Side-chain substitutions in a nanobody against a BTB domain-containing protein

The target is a BTB domain-containing protein from Cellia.

Target sequence: MCKGFHSLQRDGQMVDVTIAAGGKIFKAHKLVLSVCSPYFQKIFLEHPSQHPILFMTDVNSHHMAGLLDFMYSGQVNVKYEDLPNFLKVAEALQVKGLHGEVGSLPVRTRRR

Starting nanobody: EVQLVESGGGLVQAGGSLRLSCVASGIDVEDNFLAWYRQPPGNERDWVATILRGILDYADSVKGRFTVSRDNAKNTLYLQMNSLEPEDTATYYCWDYDNKIWGQGTLVTVSS

Co-folded model of the target and the binder:
């Protein structure tokens, strides 16, 4: 992943999708979401619009922020107690590469 | 056999609300890529909203007024329609992208 994509996302530059999750708004790039999740890819390809506003069910704002950090940078900080719920959300959205790798997470886990 | 059966249509005054149901069999609404479409009298079917897992997308004309939800225990997809306008008058259909199956439709008439 090019490092510049995360800077653009944080600055709201060239963003083309808005995500509403847990009462908060996130702006992102369709291309990054599509590469990282086939479910986002299906949505964007089936009904292409210039600036969709996607509503996320059963995803709180903390988890959505963490998923975006991972998609853009390849890593995320997750508290040990929250890790099982965070991974469950990632699986429900088929987020690639977010699986069981303790050494790459900033919170130490007792598994793997 | 996959079947989708819509219900809940009827006559409603402008500004009113209505909830449509789409009861599914042969699939799980939790897992399938599903949508609501509508066909105004004398026109083609127009996309209204899409759901895939926890991701919801809406046509611009219905954003803020319509909400898709589901009840996995009843295997039912819902469309909550608020602030109805005469332009919302149409036959509403449930669609399954995975199996390419339509329901029979339910008629919504919005009077001024």
């Amino acid at each position: 992943m090019c490092k510049g994509f995360h800077s653009l996302q944080r600055d709201g530059q060239m963003v083309d999708v808005t995500i509403a999750a847990g009462g908060k708004i996130f702006k992102a790039h369709k291309l990054v979401l599509s590469v990282c999740s086939p479910y986002f890819q299906k949505i964007f390809l089936e009904h292409p619009s210039q600036h969709p506003i996607l509503f996320m069910t059963d995803v709180n704002s903390h988890h959505m922020a963490g998923l975006l950090d991972f998609m853009y940078s390849g890593q995320v900080n997750v508290k040990y107690e929250d890790l099982p719920n965070f991974l469950k959300v990632a699986e429900a959205l088929q987020v690639k590469g977010l699986h069981g790798e303790v050494g790459s997470l900033p919170v130490r886990t007792r598994r793997r | 056999e996959v079947q989708l059966v819509e219900s809940g249509g009827g006559l409603v005054q402008a500004g009113g609300s209505l909830r449509l149901s789409c009861v599914a069999s042969g699939i799980d609404v939790e897992d399938n890529f599903l949508a609501w479409y509508r066909q105004p009298p004398g026109n083609e079917r127009d996309w209204v909203a899409t759901i895939l897992r926890g991701i919801l997308d809406y046509a611009d004309s219905v954003k803020g007024r319509f909400t898709v939800s589901r009840d996995n225990a009843k295997n039912t997809l819902y469309l909550q329609m608020n602030s109805l306008e005469p332009e919302d008058t149409a036959t509403y259909y449930c669609w399954d992208y995975d199996n390419k199956i339509w329901g029979q439709g339910t008629l919504v008439t919005v009077s001024s």

All structures and binding effects described here are predicted, not measured.

What happens with isoleucine in place of Leu52, in the nanobody's CDR2 loop (numbering sequentially along each chain)? Predicted binding is sharply reduced. Leucine rests against the target's Tyr39, Lys42 and Ile43, whereas the variant has no reliable placement. Isoleucine branches closer to the backbone, which may fit this helical surface poorly. The starting design remains the parent, the version each round builds on until another beats it.

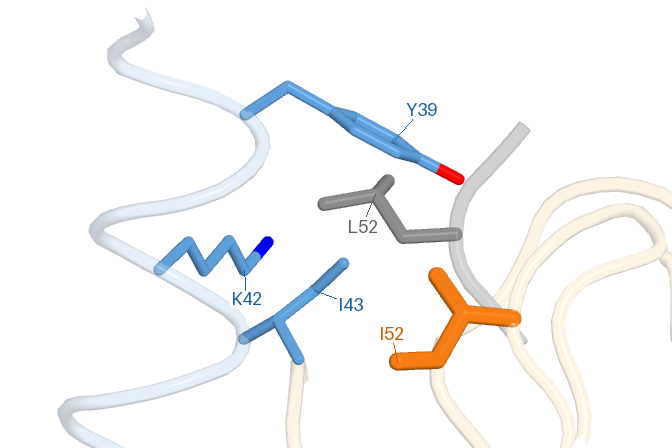
Isoleucine (new, orange) in place of Leu52 (old, gray), with target Tyr39, Lys42 and Ile43 (blue). The close-ups each come from a single predicted structure, whose polar contacts are dashed; the discussion ignores those that don't recur across predictions.

How does phenylalanine fare in place of Tyr97, in CDR3? It comes out behind in the prediction. Tyrosine touches target Glu46 and His47 and hydrogen-bonds to the histidine. Without its hydroxyl, a possible anchor, the nanobody shifts and the ring meets target Pro106. Nanobody Thr50 also loses its bond to His47, and nanobody Ile55 leaves target Tyr39.

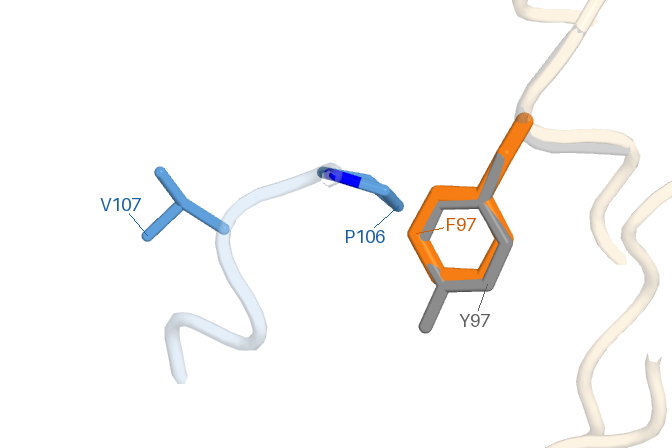
Phenylalanine overlaid on Tyr97, with target Pro106 and Val107.

What about tyrosine in place of Phe33, in CDR1? This substitution is expected to hurt. Phenylalanine lies against target Lys42, Ile43 and Glu46, but the variant docks differently, with tyrosine on target Pro106. The added hydroxyl may be hard to accommodate at the original site.

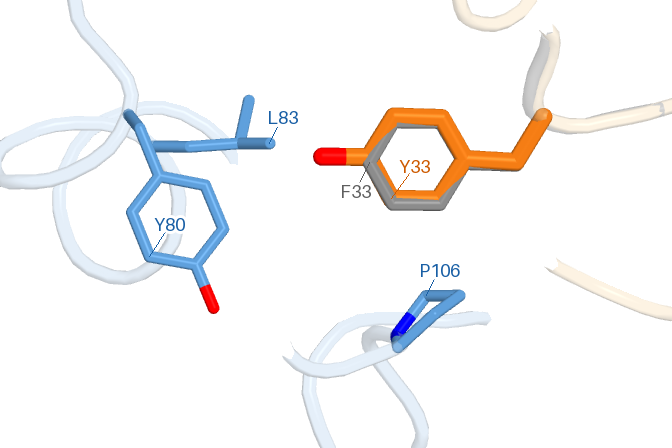
Tyrosine overlaid on Phe33, with target Tyr80, Leu83 and Pro106.

And valine in place of Phe33? Predicted binding is greatly reduced, and no dependable arrangement emerges. Valine is probably too short to cover the stretch of target helix that the ring reaches.

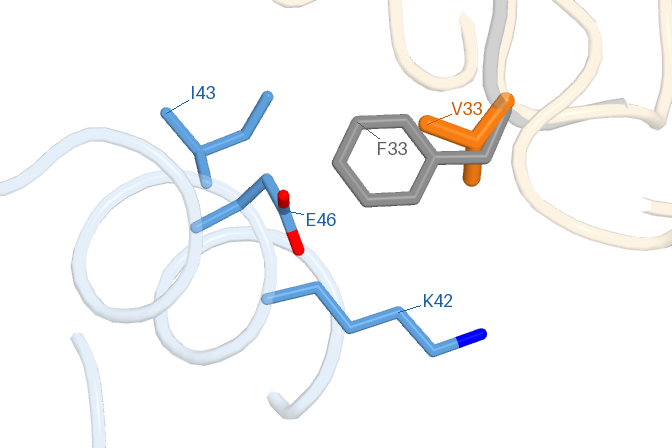
Valine overlaid on Phe33, with target Lys42, Ile43 and Glu46.

What does tryptophan do in place of Leu56, in CDR2? It falls far behind in the prediction. Leu56 forms a backbone hydrogen bond with Phe55 on a target strand and touches both that residue and target Thr57. The variant's position is uncertain; perhaps the bulky indole disrupts this close pairing.

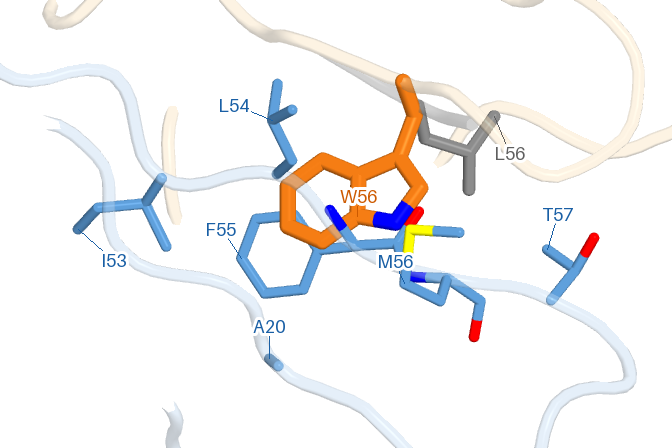
Tryptophan overlaid on Leu56, with target Phe55, Thr57 and their neighbors.

How about proline in place of Tyr97? It is expected to hurt badly, and the complex cannot be modelled with confidence. Proline removes the aromatic group that meets target Glu46 and His47, and may also distort CDR3.

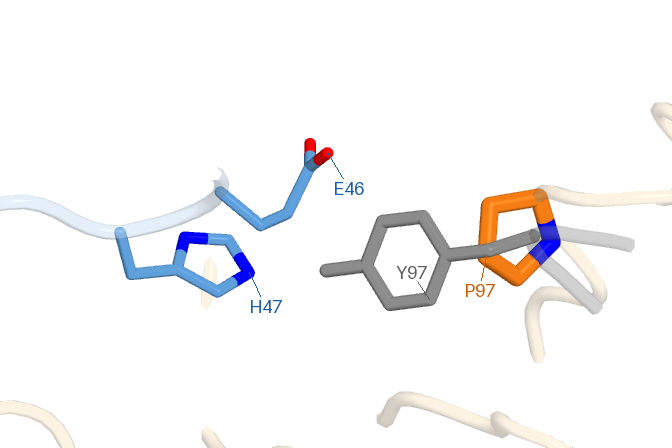
Proline overlaid on Tyr97, with target Glu46 and His47.

What follows from tyrosine in place of Asp98, next door in CDR3? Predicted binding is reduced. Aspartate only grazes target Lys42, and tyrosine only brushes target Pro106 in a different docking arrangement. Such faint contacts explain little, though losing a negative charge near the lysine could matter.

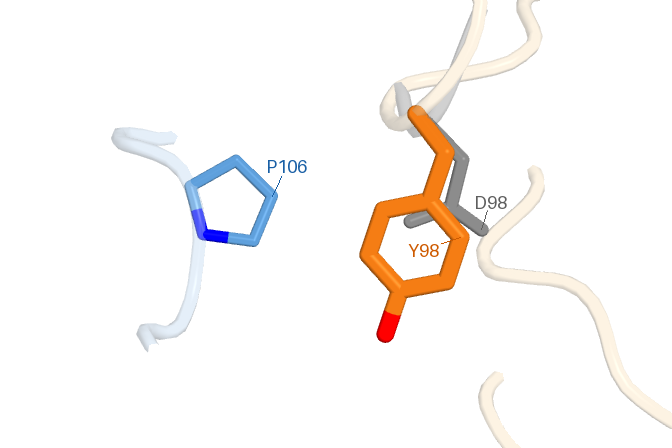
Tyrosine overlaid on Asp98, with target Pro106.

How does leucine do in place of Ile55, in CDR2? The prediction puts it far behind the parent. Isoleucine nestles among target Tyr39, Phe40, Ile43, Leu54, Met56 and Leu93, while the variant finds no convincing fit. Both side chains are hydrophobic and equal in size, so this pocket appears to select for shape.

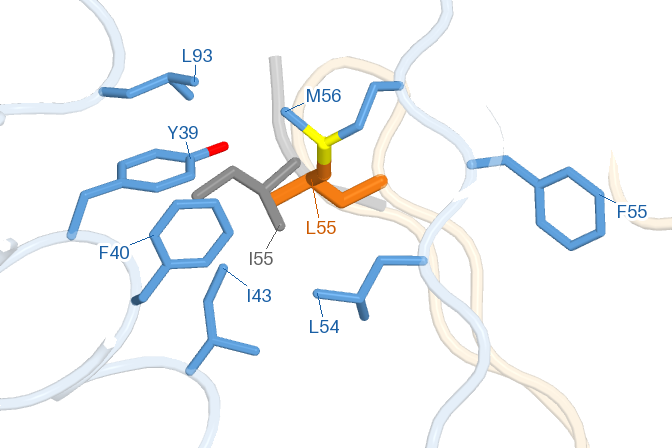
Leucine in place of Ile55, with target Tyr39, Phe40, Ile43, Leu54, Met56 and Leu93.

What about leucine in place of Tyr97? Predicted binding is strongly reduced, with the nanobody's placement unresolved. Leucine has neither a flat ring nor a hydroxyl to offer target His47. Since phenylalanine costs less than leucine or proline, both features probably contribute.

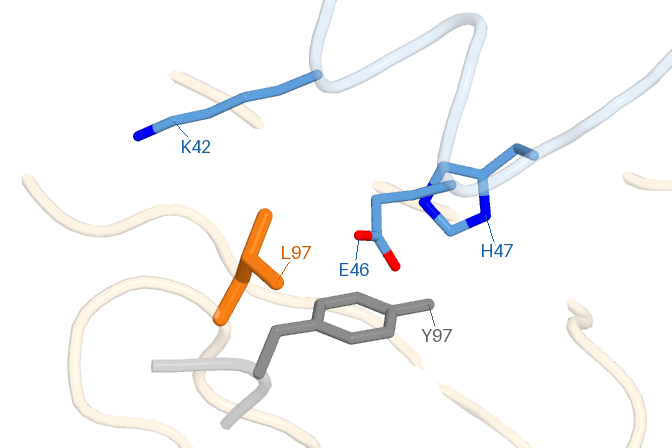
Leucine in place of Tyr97, with target Lys42, Glu46 and His47.

What is the effect of glutamine in place of Arg53, in CDR2? It is expected to hurt a great deal. Arginine lies against target Tyr39 and hydrogen-bonds to it. The variant sits differently, with glutamine touching target Leu98 and His99 and bonding to the latter's backbone. Arginine's length and charge may help hold the original arrangement.

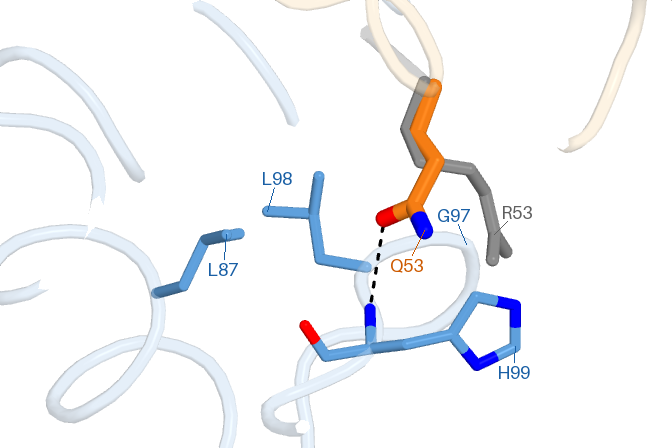
Glutamine overlaid on Arg53, with target Leu87, Gly97, Leu98 and His99.

What happens with isoleucine in place of Gly54, also in CDR2? Predicted binding is improved. Glycine offers only a backbone hydrogen bond to target Thr57. Isoleucine keeps that bond and adds contact with target Met56, Thr57, Val59, Ala92 and Leu93, apparently covering a mostly hydrophobic patch that glycine leaves open. This variant becomes the parent.

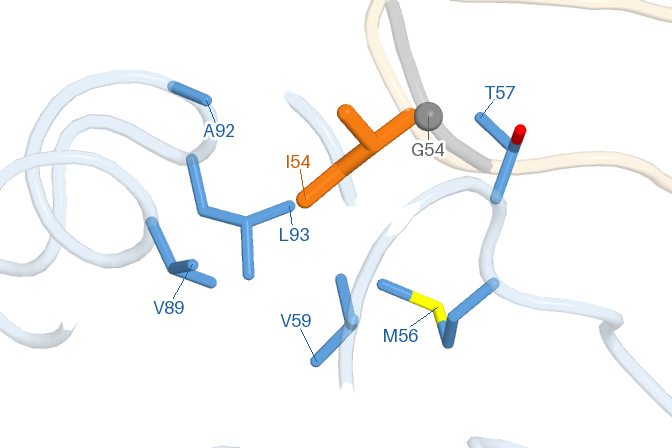
Isoleucine in place of Gly54, with target Met56, Thr57, Val59, Ala92 and Leu93.

How does this parent respond to serine in place of Leu52? The variant lands far behind in the prediction, without a trustworthy structure for the complex. Small, polar serine presumably cannot replace leucine's nonpolar contact with target Tyr39, Lys42 and Ile43.

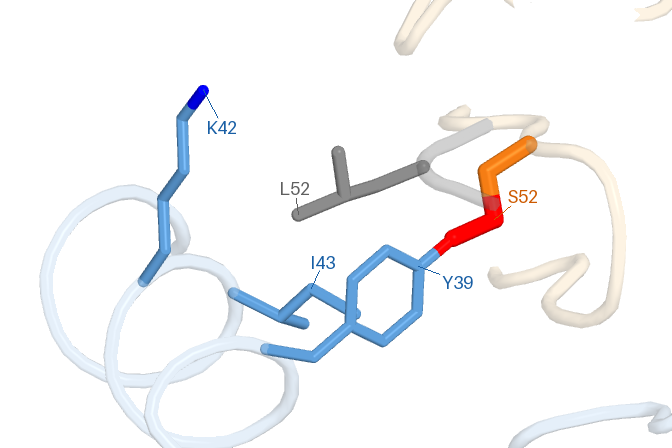
Serine in place of Leu52, with target Tyr39, Lys42 and Ile43.

And aspartate in place of Leu52? Predicted binding is severely reduced, and no clear docking emerges. Target Lys42 offers an opposite charge, but burying a carboxylate beside target Tyr39 and Ile43 probably costs more than that attraction repays.

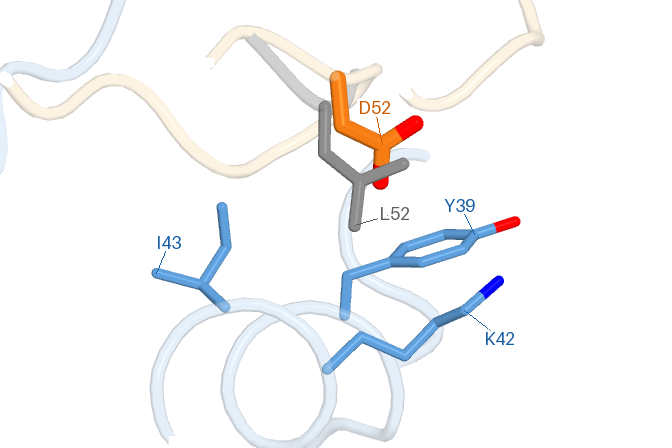
Aspartate overlaid on Leu52, with target Tyr39, Lys42 and Ile43.

What does proline do in place of Arg53? It comes out far behind in the prediction. Proline still touches target Tyr39, as arginine does in this parent, but nanobody Leu52 loses contact with target Lys42. That modest change hardly explains so large a drop; proline's rigid backbone may strain the loop.

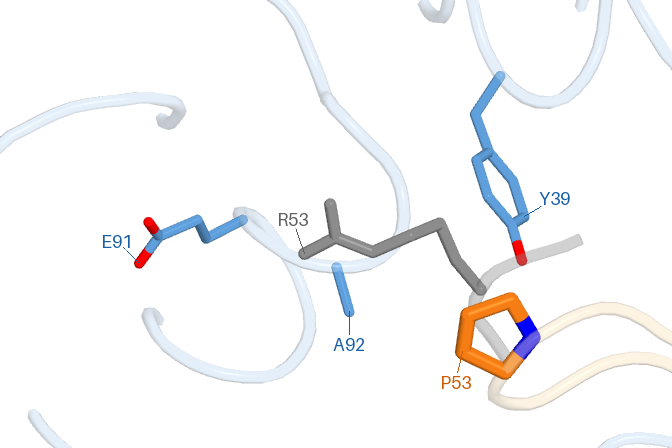
Proline in place of Arg53, with target Tyr39, Glu91 and Ala92.

How about glutamate in place of Arg53? This is expected to hurt severely. Arginine's contact with target Tyr39 gives way to an uncertain placement. A negative charge near target Glu91 may be unfavorable, although the neutral replacements suggest that losing arginine is costly in itself.

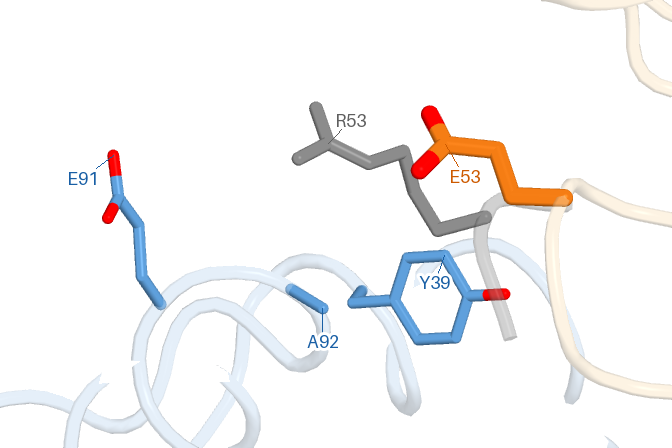
Glutamate in place of Arg53, with target Tyr39, Glu91 and Ala92.

What comes of tryptophan in place of Phe33? It is expected to help, and is carried forward. Tryptophan keeps contact with target Lys42 and Glu46 but not Ile43, and nanobody Asp98 loses a salt bridge it makes with Lys42 in the parent. These losses do not explain the gain. Possibly the broader ring covers the lysine and glutamate side chains better, without presenting tyrosine's hydroxyl.

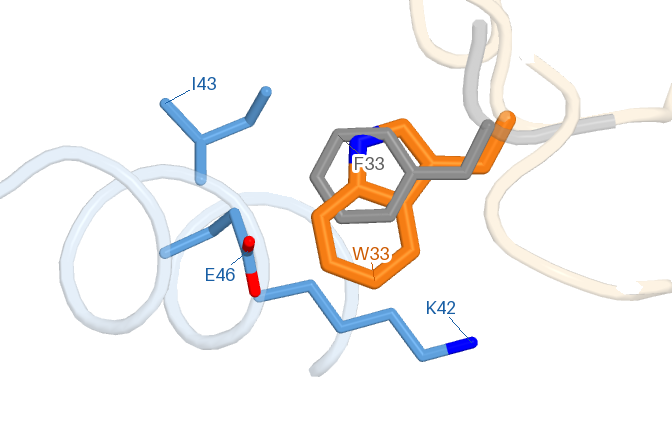
Tryptophan in place of Phe33, with target Lys42, Ile43 and Glu46.

How does alanine fare in place of Asp57, in CDR2? It comes out ahead in the prediction, giving a new parent. Aspartate presses against target Leu54, while alanine only skims that residue and target Ile43. Nanobody Thr50 now nestles against target His47, although nanobody Trp47 and Tyr97 lose their hydrogen bonds to it. The benefit may come from removing a charge beside a hydrophobic surface.

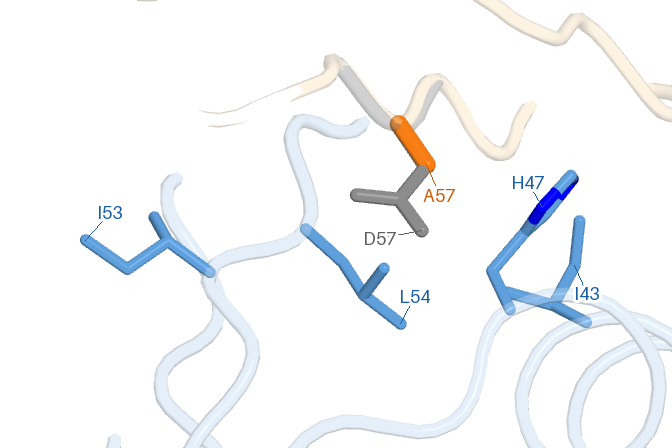
Alanine in place of Asp57, with target Ile43, His47, Ile53 and Leu54.

What about leucine in place of the nanobody's Ile54? Predicted binding is essentially unchanged in this round, so isoleucine stays. Leucine preserves the backbone bond to target Thr57 and the contacts with target Val59, Ala92 and Leu93, trading packing against Met56 and Thr57 for Val89. This patch seems to accept either shape.

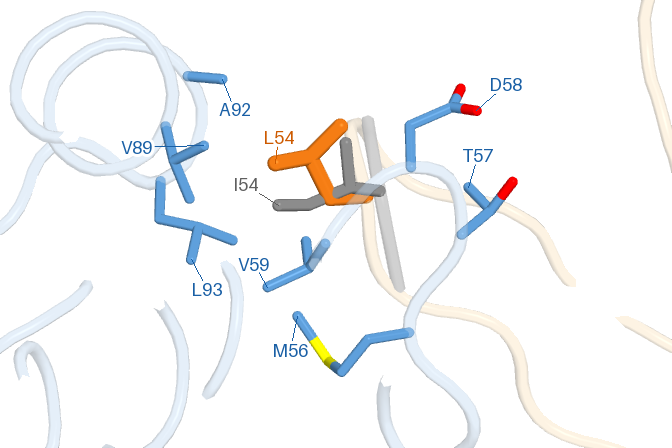
Leucine in place of Ile54, with target Met56, Thr57, Val59, Val89, Ala92 and Leu93.

The best design has tryptophan in place of Phe33, isoleucine in place of Gly54 and alanine in place of Asp57. Its predicted binding is greatly improved over the start, and its interface is modelled with confidence.

Final nanobody: EVQLVESGGGLVQAGGSLRLSCVASGIDVEDNWLAWYRQPPGNERDWVATILRIILAYADSVKGRFTVSRDNAKNTLYLQMNSLEPEDTATYYCWDYDNKIWGQGTLVTVSS

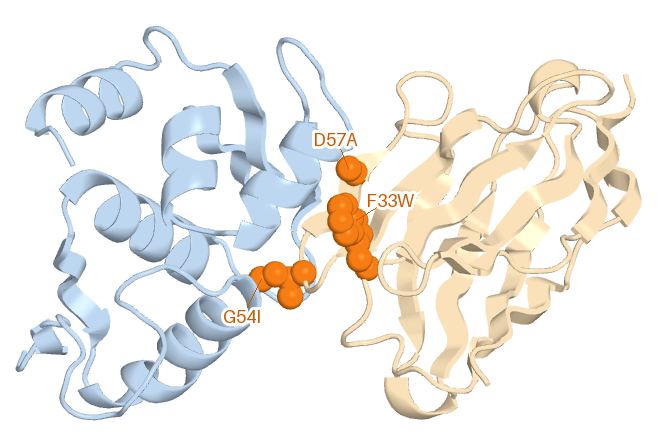
The final complex, with the target pale blue, the nanobody pale orange and the substituted side chains as orange spheres.

Against this target, the predictions favor an interface carried by CDR2. Nanobody positions 54 and 56 pair their backbones with target Thr57 and Phe55, while the nanobody's Leu52 and Ile55 supply closely fitted hydrophobic side chains and its Arg53 meets target Tyr39. In the same loop, position 54 does better with isoleucine or leucine than glycine, and position 57 with alanine than aspartate. Around this core, the predictions prefer tryptophan at 33 and tyrosine at 97, both against target Glu46. Nanobody Trp47 and Thr50 touch target His47, and nanobody Tyr58 touches target Phe55, but no round varies them.

The predictions argue against small polar residues at nanobody position 52, tryptophan at 56, valine or tyrosine at 33, tyrosine at 98, and every tested replacement of Arg53 or Tyr97. Even exchanging leucine and isoleucine, harmless at 54, is expected to hurt badly at 52 and 55.